The target is a DUF5615 domain-containing protein from Candidatus Moduliflexus flocculans, possibly just one domain of it.

Target sequence: MNILADECVYQLSVNLLRRWGYSITTAQEVGLAGCPNGEVLRYAQQNQSVFLTQDKDFTDIRIYHPSNYYGIVVLKITLSNQEDVHHVLRECLQTLPIEQLHGTLVIIDRKKYRVIGLLEDSE

The site includes strand residues from target T104 to L118, nearby helices, and loops bearing target D60, I61, R62, K76, K112 and L119. The binder is a 66-residue minibinder.

Starting binder: MRKARVGLYYVLMDDKEYDDYMAFHRREAGGRPPNAVSNKEGWKIFLKFLKENGHDFSELEHLANQ

A model of the two together, with the target as the first chain:
Amino acid sequence: MNILADECVYQLSVNLLRRWGYSITTAQEVGLAGCPNGEVLRYAQQNQSVFLTQDKDFTDIRIYHPSNYYGIVVLKITLSNQEDVHHVLRECLQTLPIEQLHGTLVIIDRKKYRVIGLLEDSE
Amino acid sequence: MRKARVGLYYVLMDDKEYDDYMAFHRREAGGRPPNAVSNKEGWKIFLKFLKENGHDFSELEHLANQ
Repeated sequence: MNILADECVYQLSVNLLRRWGYSITTAQEVGLAGCPNGEVLRYAQQNQSVFLTQDKDFTDIRIYHPSNYYGIVVLKITLSNQEDVHHVLRECLQTLPIEQLHGTLVIIDRKKYRVIGLLEDSE
Repeated sequence: MRKARVGLYYVLMDDKEYDDYMAFHRREAGGRPPNAVSNKEGWKIFLKFLKENGHDFSELEHLANQ
């Protein structure tokens, strides 16, 4: 599996994820720079990739229904909090293998990550 | 990690947070469990729980309006 980072994700975040051993590709690297958010997310879906973004619009599960995707990870990151947010991001990914992010929305801030998914009948 | 029901969705919680949340939910919902309240009420209760515990996830507030 791969992570697809949309255009707004800090290069430092991309570099850290690679150092941690994750296969990550950016929208810029696949020729999608400047594309609408829906097109980048669709590319992530078609490639069975986790979609990584800093855009809070992707937390709207009425529009971006998590069950349609292989994981939507939204970073509530700023220049002042990025060290803390990266720590929480690493904790999240060490706790939840990327395969377990399928069908979930993950929101990461400086203190905590939240994982939201659709209830399954057998659970 | 435990799956805590919130409306039509689940939210993952560790054991301590799950127990705290379930107790909070019971107080807020007059004893009704998470599966006995609407999606709107479930999200309102969960978001109130987060605020009272000092967590800022205000971007999720629109979910209570479903």

Every structure and binding outcome here is predicted from modelled complexes, not measured. Each mutant is built on and compared with the parent, the best design so far, and its changes are kept only if it does better. Residues belong to the binder unless marked as the target's.

## Mutant 1

Problem: Strand residue Y9 lies against target I61, I116, G117 and L118, while helical E17 forms salt bridges with target K112 and R114. Is predicted binding diminished in Y9D+E17Q?

Solution: Yes, greatly. The model cannot place this mutant with confidence. Putting a charge against a hydrophobic patch and neutralizing the salt bridges could both contribute.

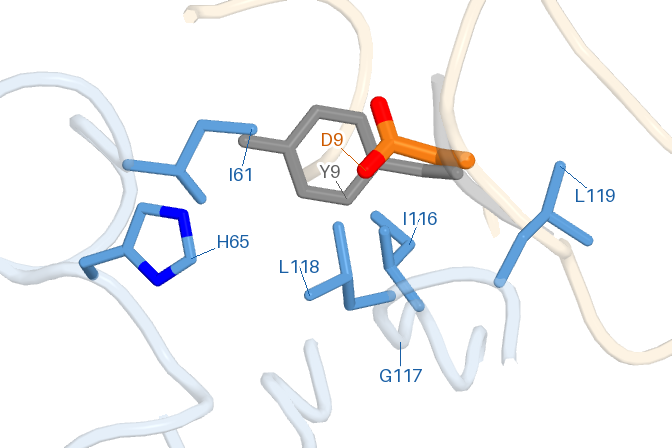
Y9D, overlaid on the parent's pose near target I61, I116 and L118, with the old side chain gray, the new one orange and target residues blue. Here and below, any dashes link polar atoms that lie close in one sampled model; only those that persist from model to model count as bonds in the text.

## Mutant 2

Problem: In the helices, L50 grazes target R114, and E59 contacts target T59 and I107 and pairs with target K76. True or false: L50M+E59Y is predicted to favor binding.

Solution: False; predicted binding is essentially unaffected. M50 stays peripheral. Y59 loses the salt bridge but adds target K56, and H62 gains a hydrogen bond to the target T59 backbone, perhaps compensating.

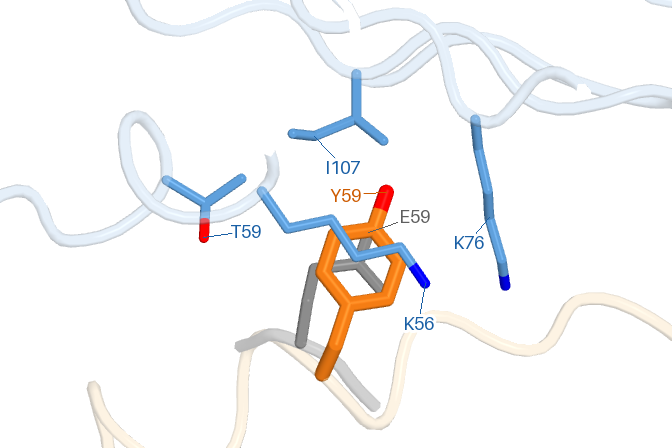
E59Y with target K56, T59, K76 and I107.

## Mutant 3

Problem: Strand residue R5 rests on target L119, and loop residue L8 brushes target L118 and L119. Does R5I+L8N sacrifice predicted binding strength?

Solution: No, it is preserved. I5 keeps its contact, and N8 forms a backbone hydrogen bond with target L119. Neither position seems to need its original side chain.

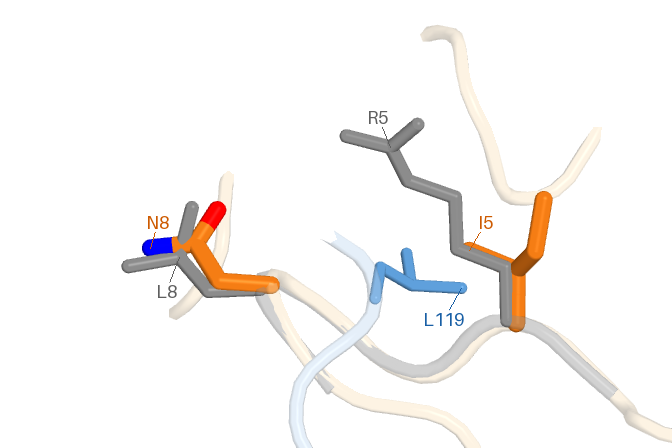
R5I+L8N beside target L119.

## Mutant 4

Problem: Strand residue Y10 pairs its backbone with target G117 and covers target G117, L118 and L119. E59 is salt-bridged to target K76. What does Y10R+E59M do to predicted affinity?

Solution: It reduces it sharply. R10 keeps the backbone bond but packs only against target L119. M59 loses the salt bridge and touches the same residues as the tolerated Y59, so the missing ring at position 10 is the likelier cause.

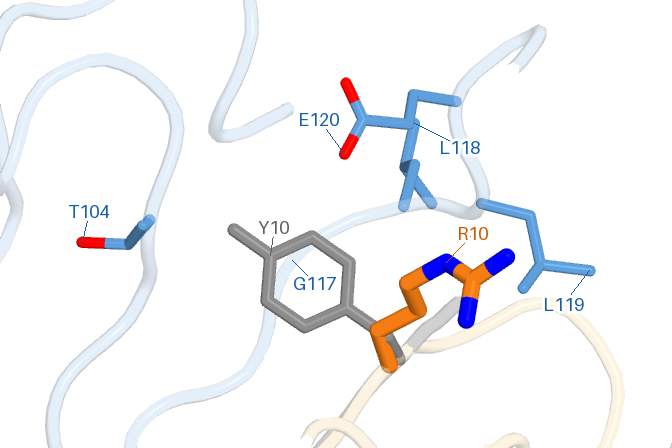
Y10R with target G117, L118 and L119.

## Mutant 5

Problem: Strand residue L12 contacts target L96 and V115, pairing backbones with the latter. E17 bridges target K112 and R114. Is L12I+E17D predicted to improve on the parent?

Solution: No, it is a large step backward. I12 loses target L96, and D17 bridges only target K112. Earlier branching in isoleucine and the shorter aspartate probably both cost reach.

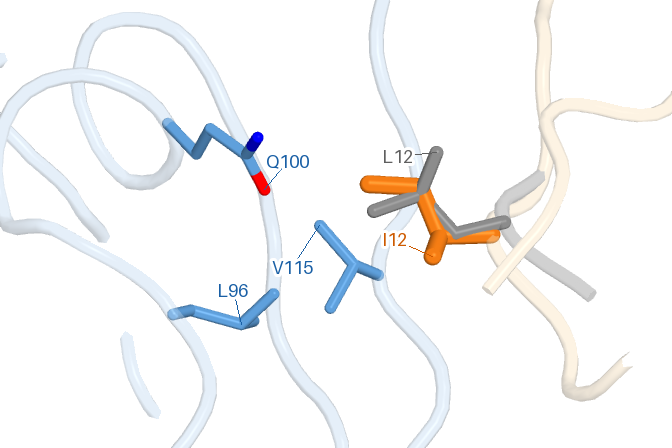
L12I with target L96, Q100 and V115.

## Mutant 6

Problem: Y10 covers target G117 through L119, and loop residue H55 leans on target K112. Is Y10T+H55R a good or bad idea for predicted binding?

Solution: A bad idea; it drops steeply. T10 adds a hydrogen bond to the target G117 backbone but packs only on target L119. R55 gains a salt bridge with target D109, yet sits near positive target K112 and R114. Lost packing and repulsion may outweigh the new bonds.

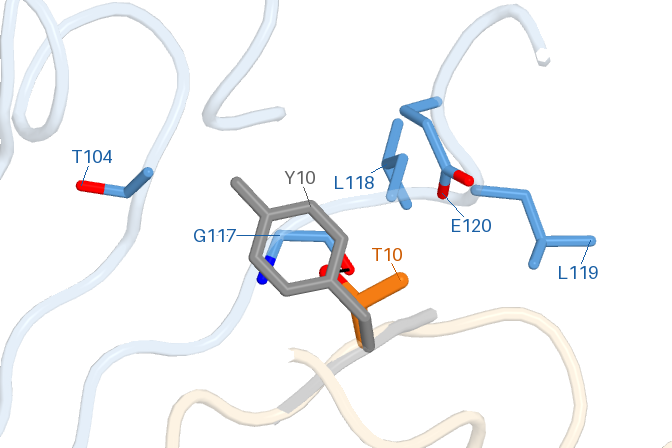
Y10T with target G117, L118 and L119.

## Mutant 7

Problem: L12 touches target L96 and V115, and helical L60 touches target I107 and I116. Is predicted binding diminished in L12I+L60I?

Solution: Yes. I12 again loses target L96, and I60 loses target I107. New hydrogen bonds from H62 to the target T59 and I61 backbones do not make up for it. Side-chain shape appears to matter here as well as hydrophobicity.

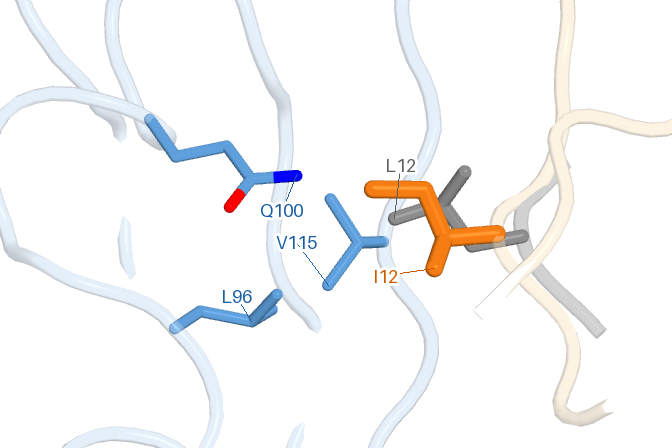
L12I with target L96, Q100 and V115.

## Mutant 8

Problem: In the strands, K3 has no lasting target contact, and V11 skims target R114, V115 and I116. True or false: K3L+V11L is predicted to favor binding.

Solution: False; the model strongly disfavors it. L3 remains out of contact, and L11 packs against target I116. These contacts do not explain the loss, though valine does generally suit a strand better than leucine.

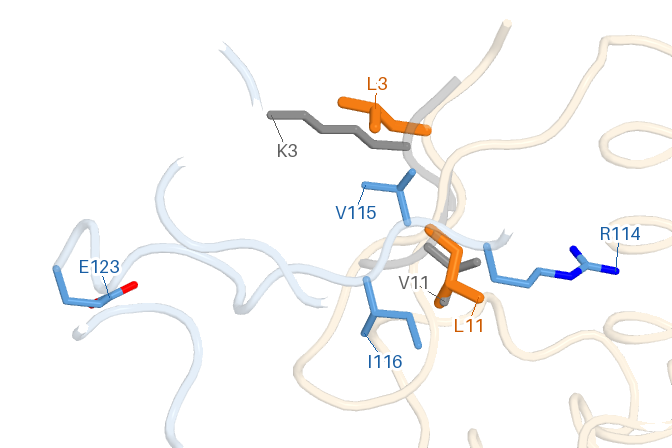
K3L+V11L with target R114, V115, I116 and E123.

## Mutant 9

Problem: L8 brushes target L118 and L119, and Y10 covers target G117 through L119. Does L8K+Y10F sacrifice predicted binding strength?

Solution: No, it stays about level. K8 pairs its backbone with target L119, and F10 retains all the tyrosine's contacts, suggesting that the hydroxyl is dispensable.

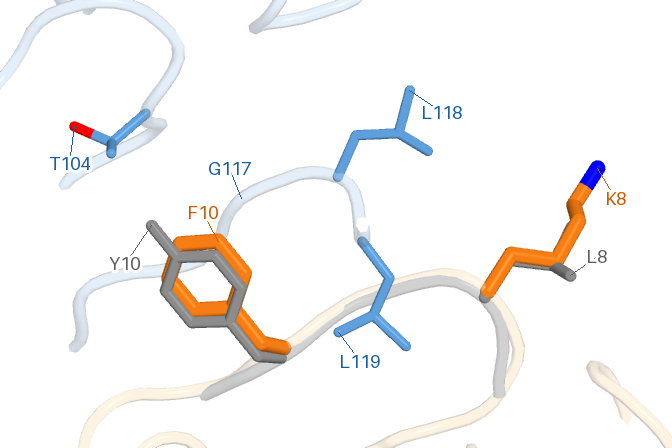
L8K+Y10F with target G117, L118 and L119.

## Mutant 10

Problem: Y10 covers target G117 through L119, and H62, in the last helix, rests against target D60 and R62. What does Y10F+H62Y do to predicted affinity?

Solution: It raises it, and this mutant becomes the parent. F10 preserves the old contacts. Y62 adds packing on target T59 and hydrogen bonds to the target T59 and I61 backbones. Its longer reach plausibly helps, although neither change is tested alone.

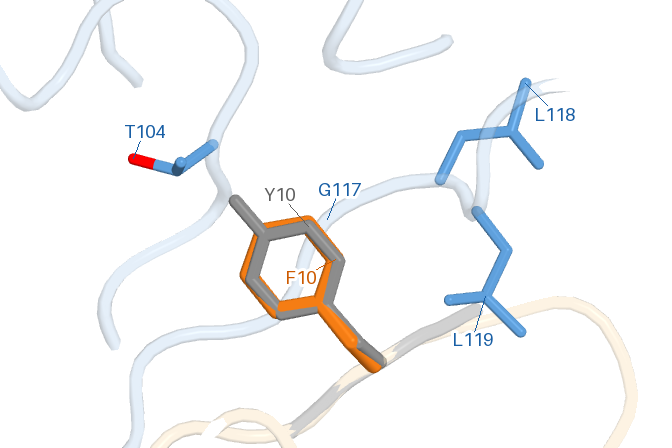
Y10F with target G117, L118 and L119.

## Mutant 11

Problem: F10 covers target G117 through L119, and Y62 hydrogen-bonds to the target T59 and I61 backbones. Is F10Y+Y62W predicted to improve on the parent?

Solution: No, it is a step backward. Y10 makes the same contacts as F10. W62 packs along target T59 through R62 but loses the hydrogen bonds, so extra bulk seems a poor substitute for the hydroxyl.

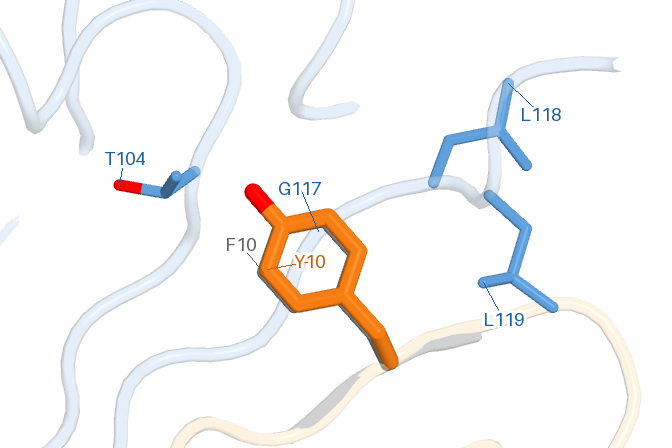
F10Y with target G117, L118 and L119.

## Mutant 12

Problem: F10 lies across target G117 through L119, and E59 contacts target T59, K76 and I107. Is F10I+E59P a good or bad idea for predicted binding?

Solution: A bad idea; it falls a long way. I10 keeps its backbone bond but packs only on target L119, and P59 retains only target T59. Besides the lost contacts, proline may distort the helix.

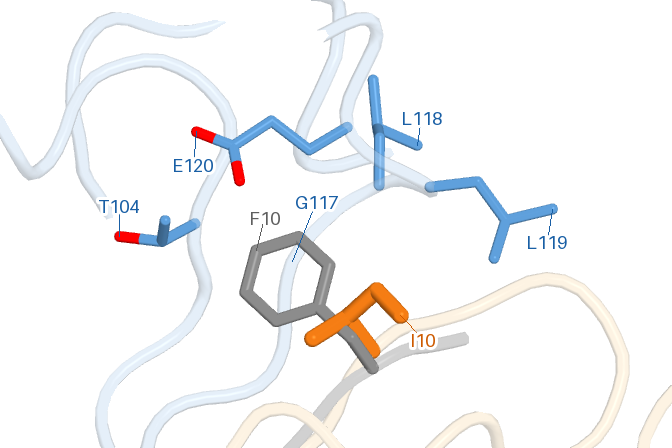
F10I with target G117, L118 and L119.

## Mutant 13

Problem: L8 now pairs its backbone with target L119, and loop residue F57 sits against target I107, D109 and R114. Is predicted binding diminished in L8K+F57W?

Solution: Yes. Both positions keep their contacts, but E59 loses target I107 and L60 loses target I116. Since K8 was tolerated earlier, the larger ring may be displacing the neighboring helix.

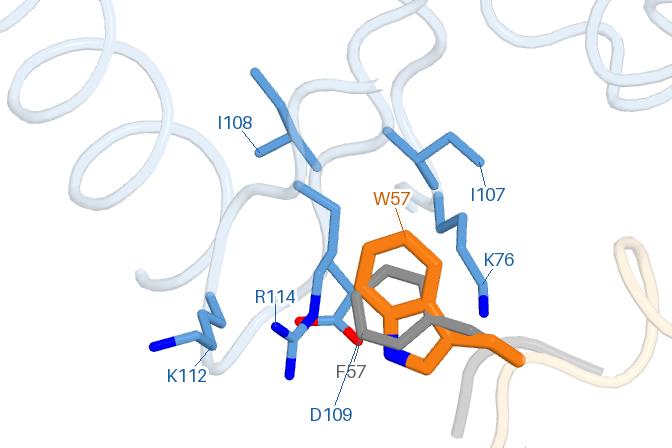
F57W with target I107, D109 and R114.

## Mutant 14

Problem: L50 grazes target R114, and helical L63 touches target I61. True or false: L50A+L63V is predicted to favor binding.

Solution: False; it is predicted to disfavor binding. Both contacts persist, leaving the cause unclear. Smaller side chains might loosen packing at the interface or within the binder.

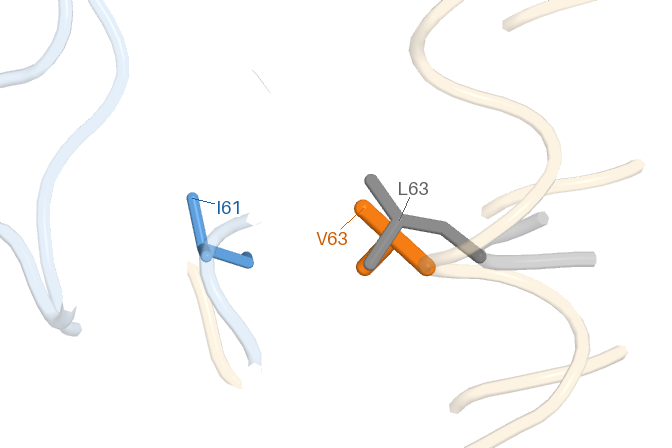
L63V beside target I61.

## Mutant 15

Problem: Helical F46 rests on target R114, and L60 on target I107 and I116. Does F46R+L60Y sacrifice predicted binding strength?

Solution: Yes, heavily. R46 puts a positive charge beside target R114, and Y60 loses target I116. D56 also loses its hydrogen bond to target K76, and F57 leaves target I107. Repulsion and crowding are plausible causes.

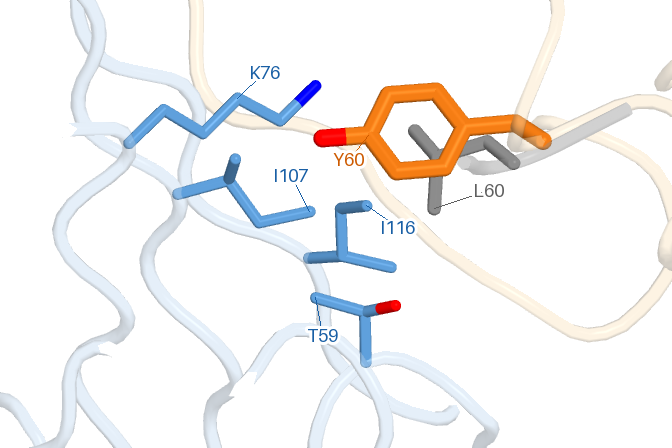
L60Y with target K76, I107 and I116.

## Mutant 16

Problem: E17 bridges target K112 and R114, and F46 rests on that same arginine. What does E17N+F46L do to predicted affinity?

Solution: It reduces it greatly. Neither new residue holds a stable contact, and Y9 and L12 lose some packing. The target's basic patch apparently benefits from the acid, the ring or both.

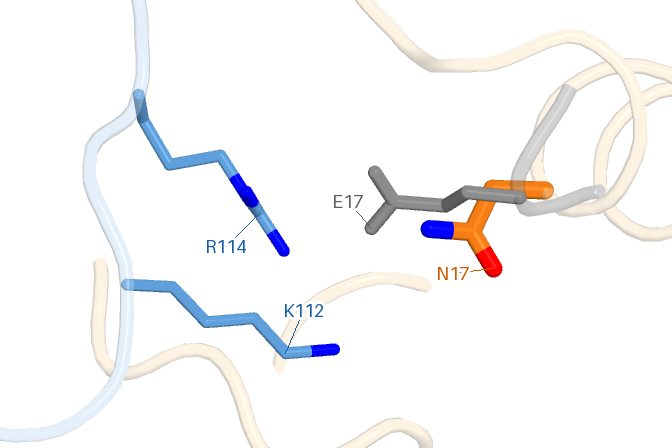
E17N with target K112 and R114.

## Mutant 17

Problem: L50 lies just at the edge of target R114, and H55 leans on target K112. Is L50D+H55Y predicted to improve on the parent?

Solution: Yes, and it becomes the new parent. D50 forms a salt bridge with target R114, while Y55 stays on target K112. V11 gains target R114, and F57 gains target K112 and Y113. An acid and an aromatic ring both suit a basic surface, so either may contribute.

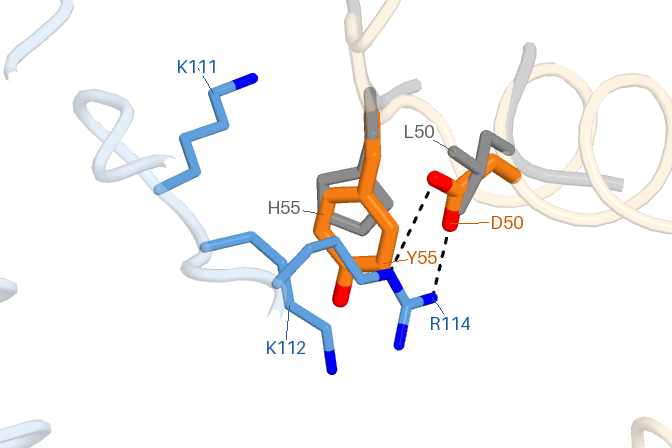
L50D+H55Y with target K111, K112 and R114.

## Mutant 18

Problem: L12 contacts target L96 and V115, and Y55 lies on target K112. Is L12K+Y55V a good or bad idea for predicted binding?

Solution: A bad idea; it drops, although the same contacts remain. Lysine may be ill suited to hydrophobic neighbors, and valine offers target K112 less surface than a ring.

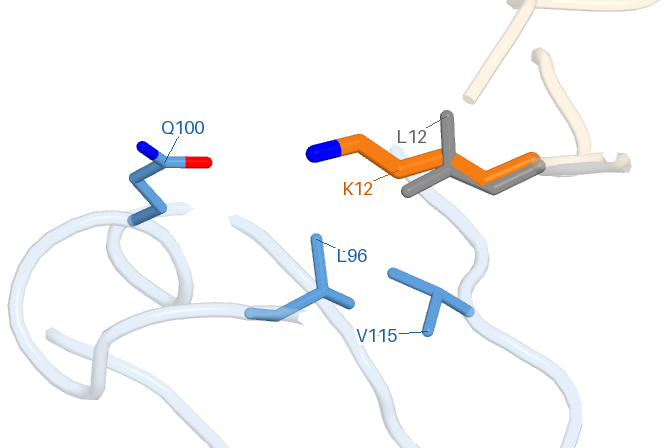
L12K with target L96, Q100 and V115.

## Mutant 19

Problem: In this parent, K3 forms a salt bridge with target E123, and V11 packs against target R114. Is predicted binding diminished in K3L+V11A?

Solution: Yes, severely; no reliable placement emerges. Leucine cannot form the salt bridge, and alanine may weaken the strand. Both mutants at position 11 also carry K3L, so the effects cannot be separated.

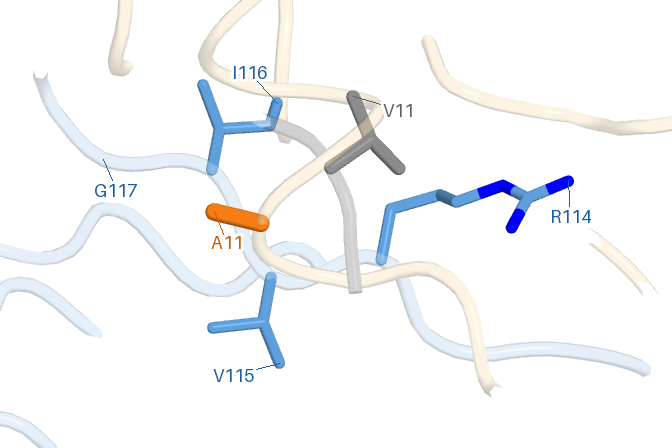
V11A, overlaid on the parent's pose near target R114, V115 and I116.

## What the predictions favor

The best design is mutant 17, carrying Y10F+L50D+H55Y+H62Y. It is predicted to bind far better than the start, with a confidently modelled interface.

Final binder: MRKARVGLYFVLMDDKEYDDYMAFHRREAGGRPPNAVSNKEGWKIFLKFDKENGYDFSELEYLANQ

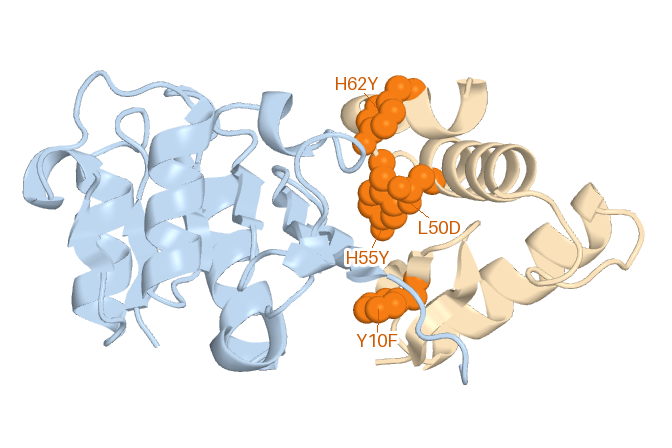
The final complex, with the target pale blue, the binder pale orange and the changed side chains as orange spheres.

The predictions favor a binder strand that pairs its backbone with target V115, G117 and L119. Along it, they favor rings at positions 9 and 10 and leucine at 12 to reach target L96. K3 and V11 are best kept together, while positions 5 and 8 appear tolerant.

Around target K112 and R114, the models prefer acids and aromatics: E17, D50, F46, Y55 and F57. In the last helix, they prefer leucines at 60 and 63 against the target's isoleucines, and tyrosine at 62 to hydrogen-bond with the target's backbone. Position 59 appears to accept glutamate or tyrosine.

Since every change was made alongside another, the warnings are inferences. The predictions argue against positive charge near the basic patch, shortening or neutralizing E17, removing the ring at 10, isoleucine at 12 or 60, tryptophan at 57 or 62, and proline at 59.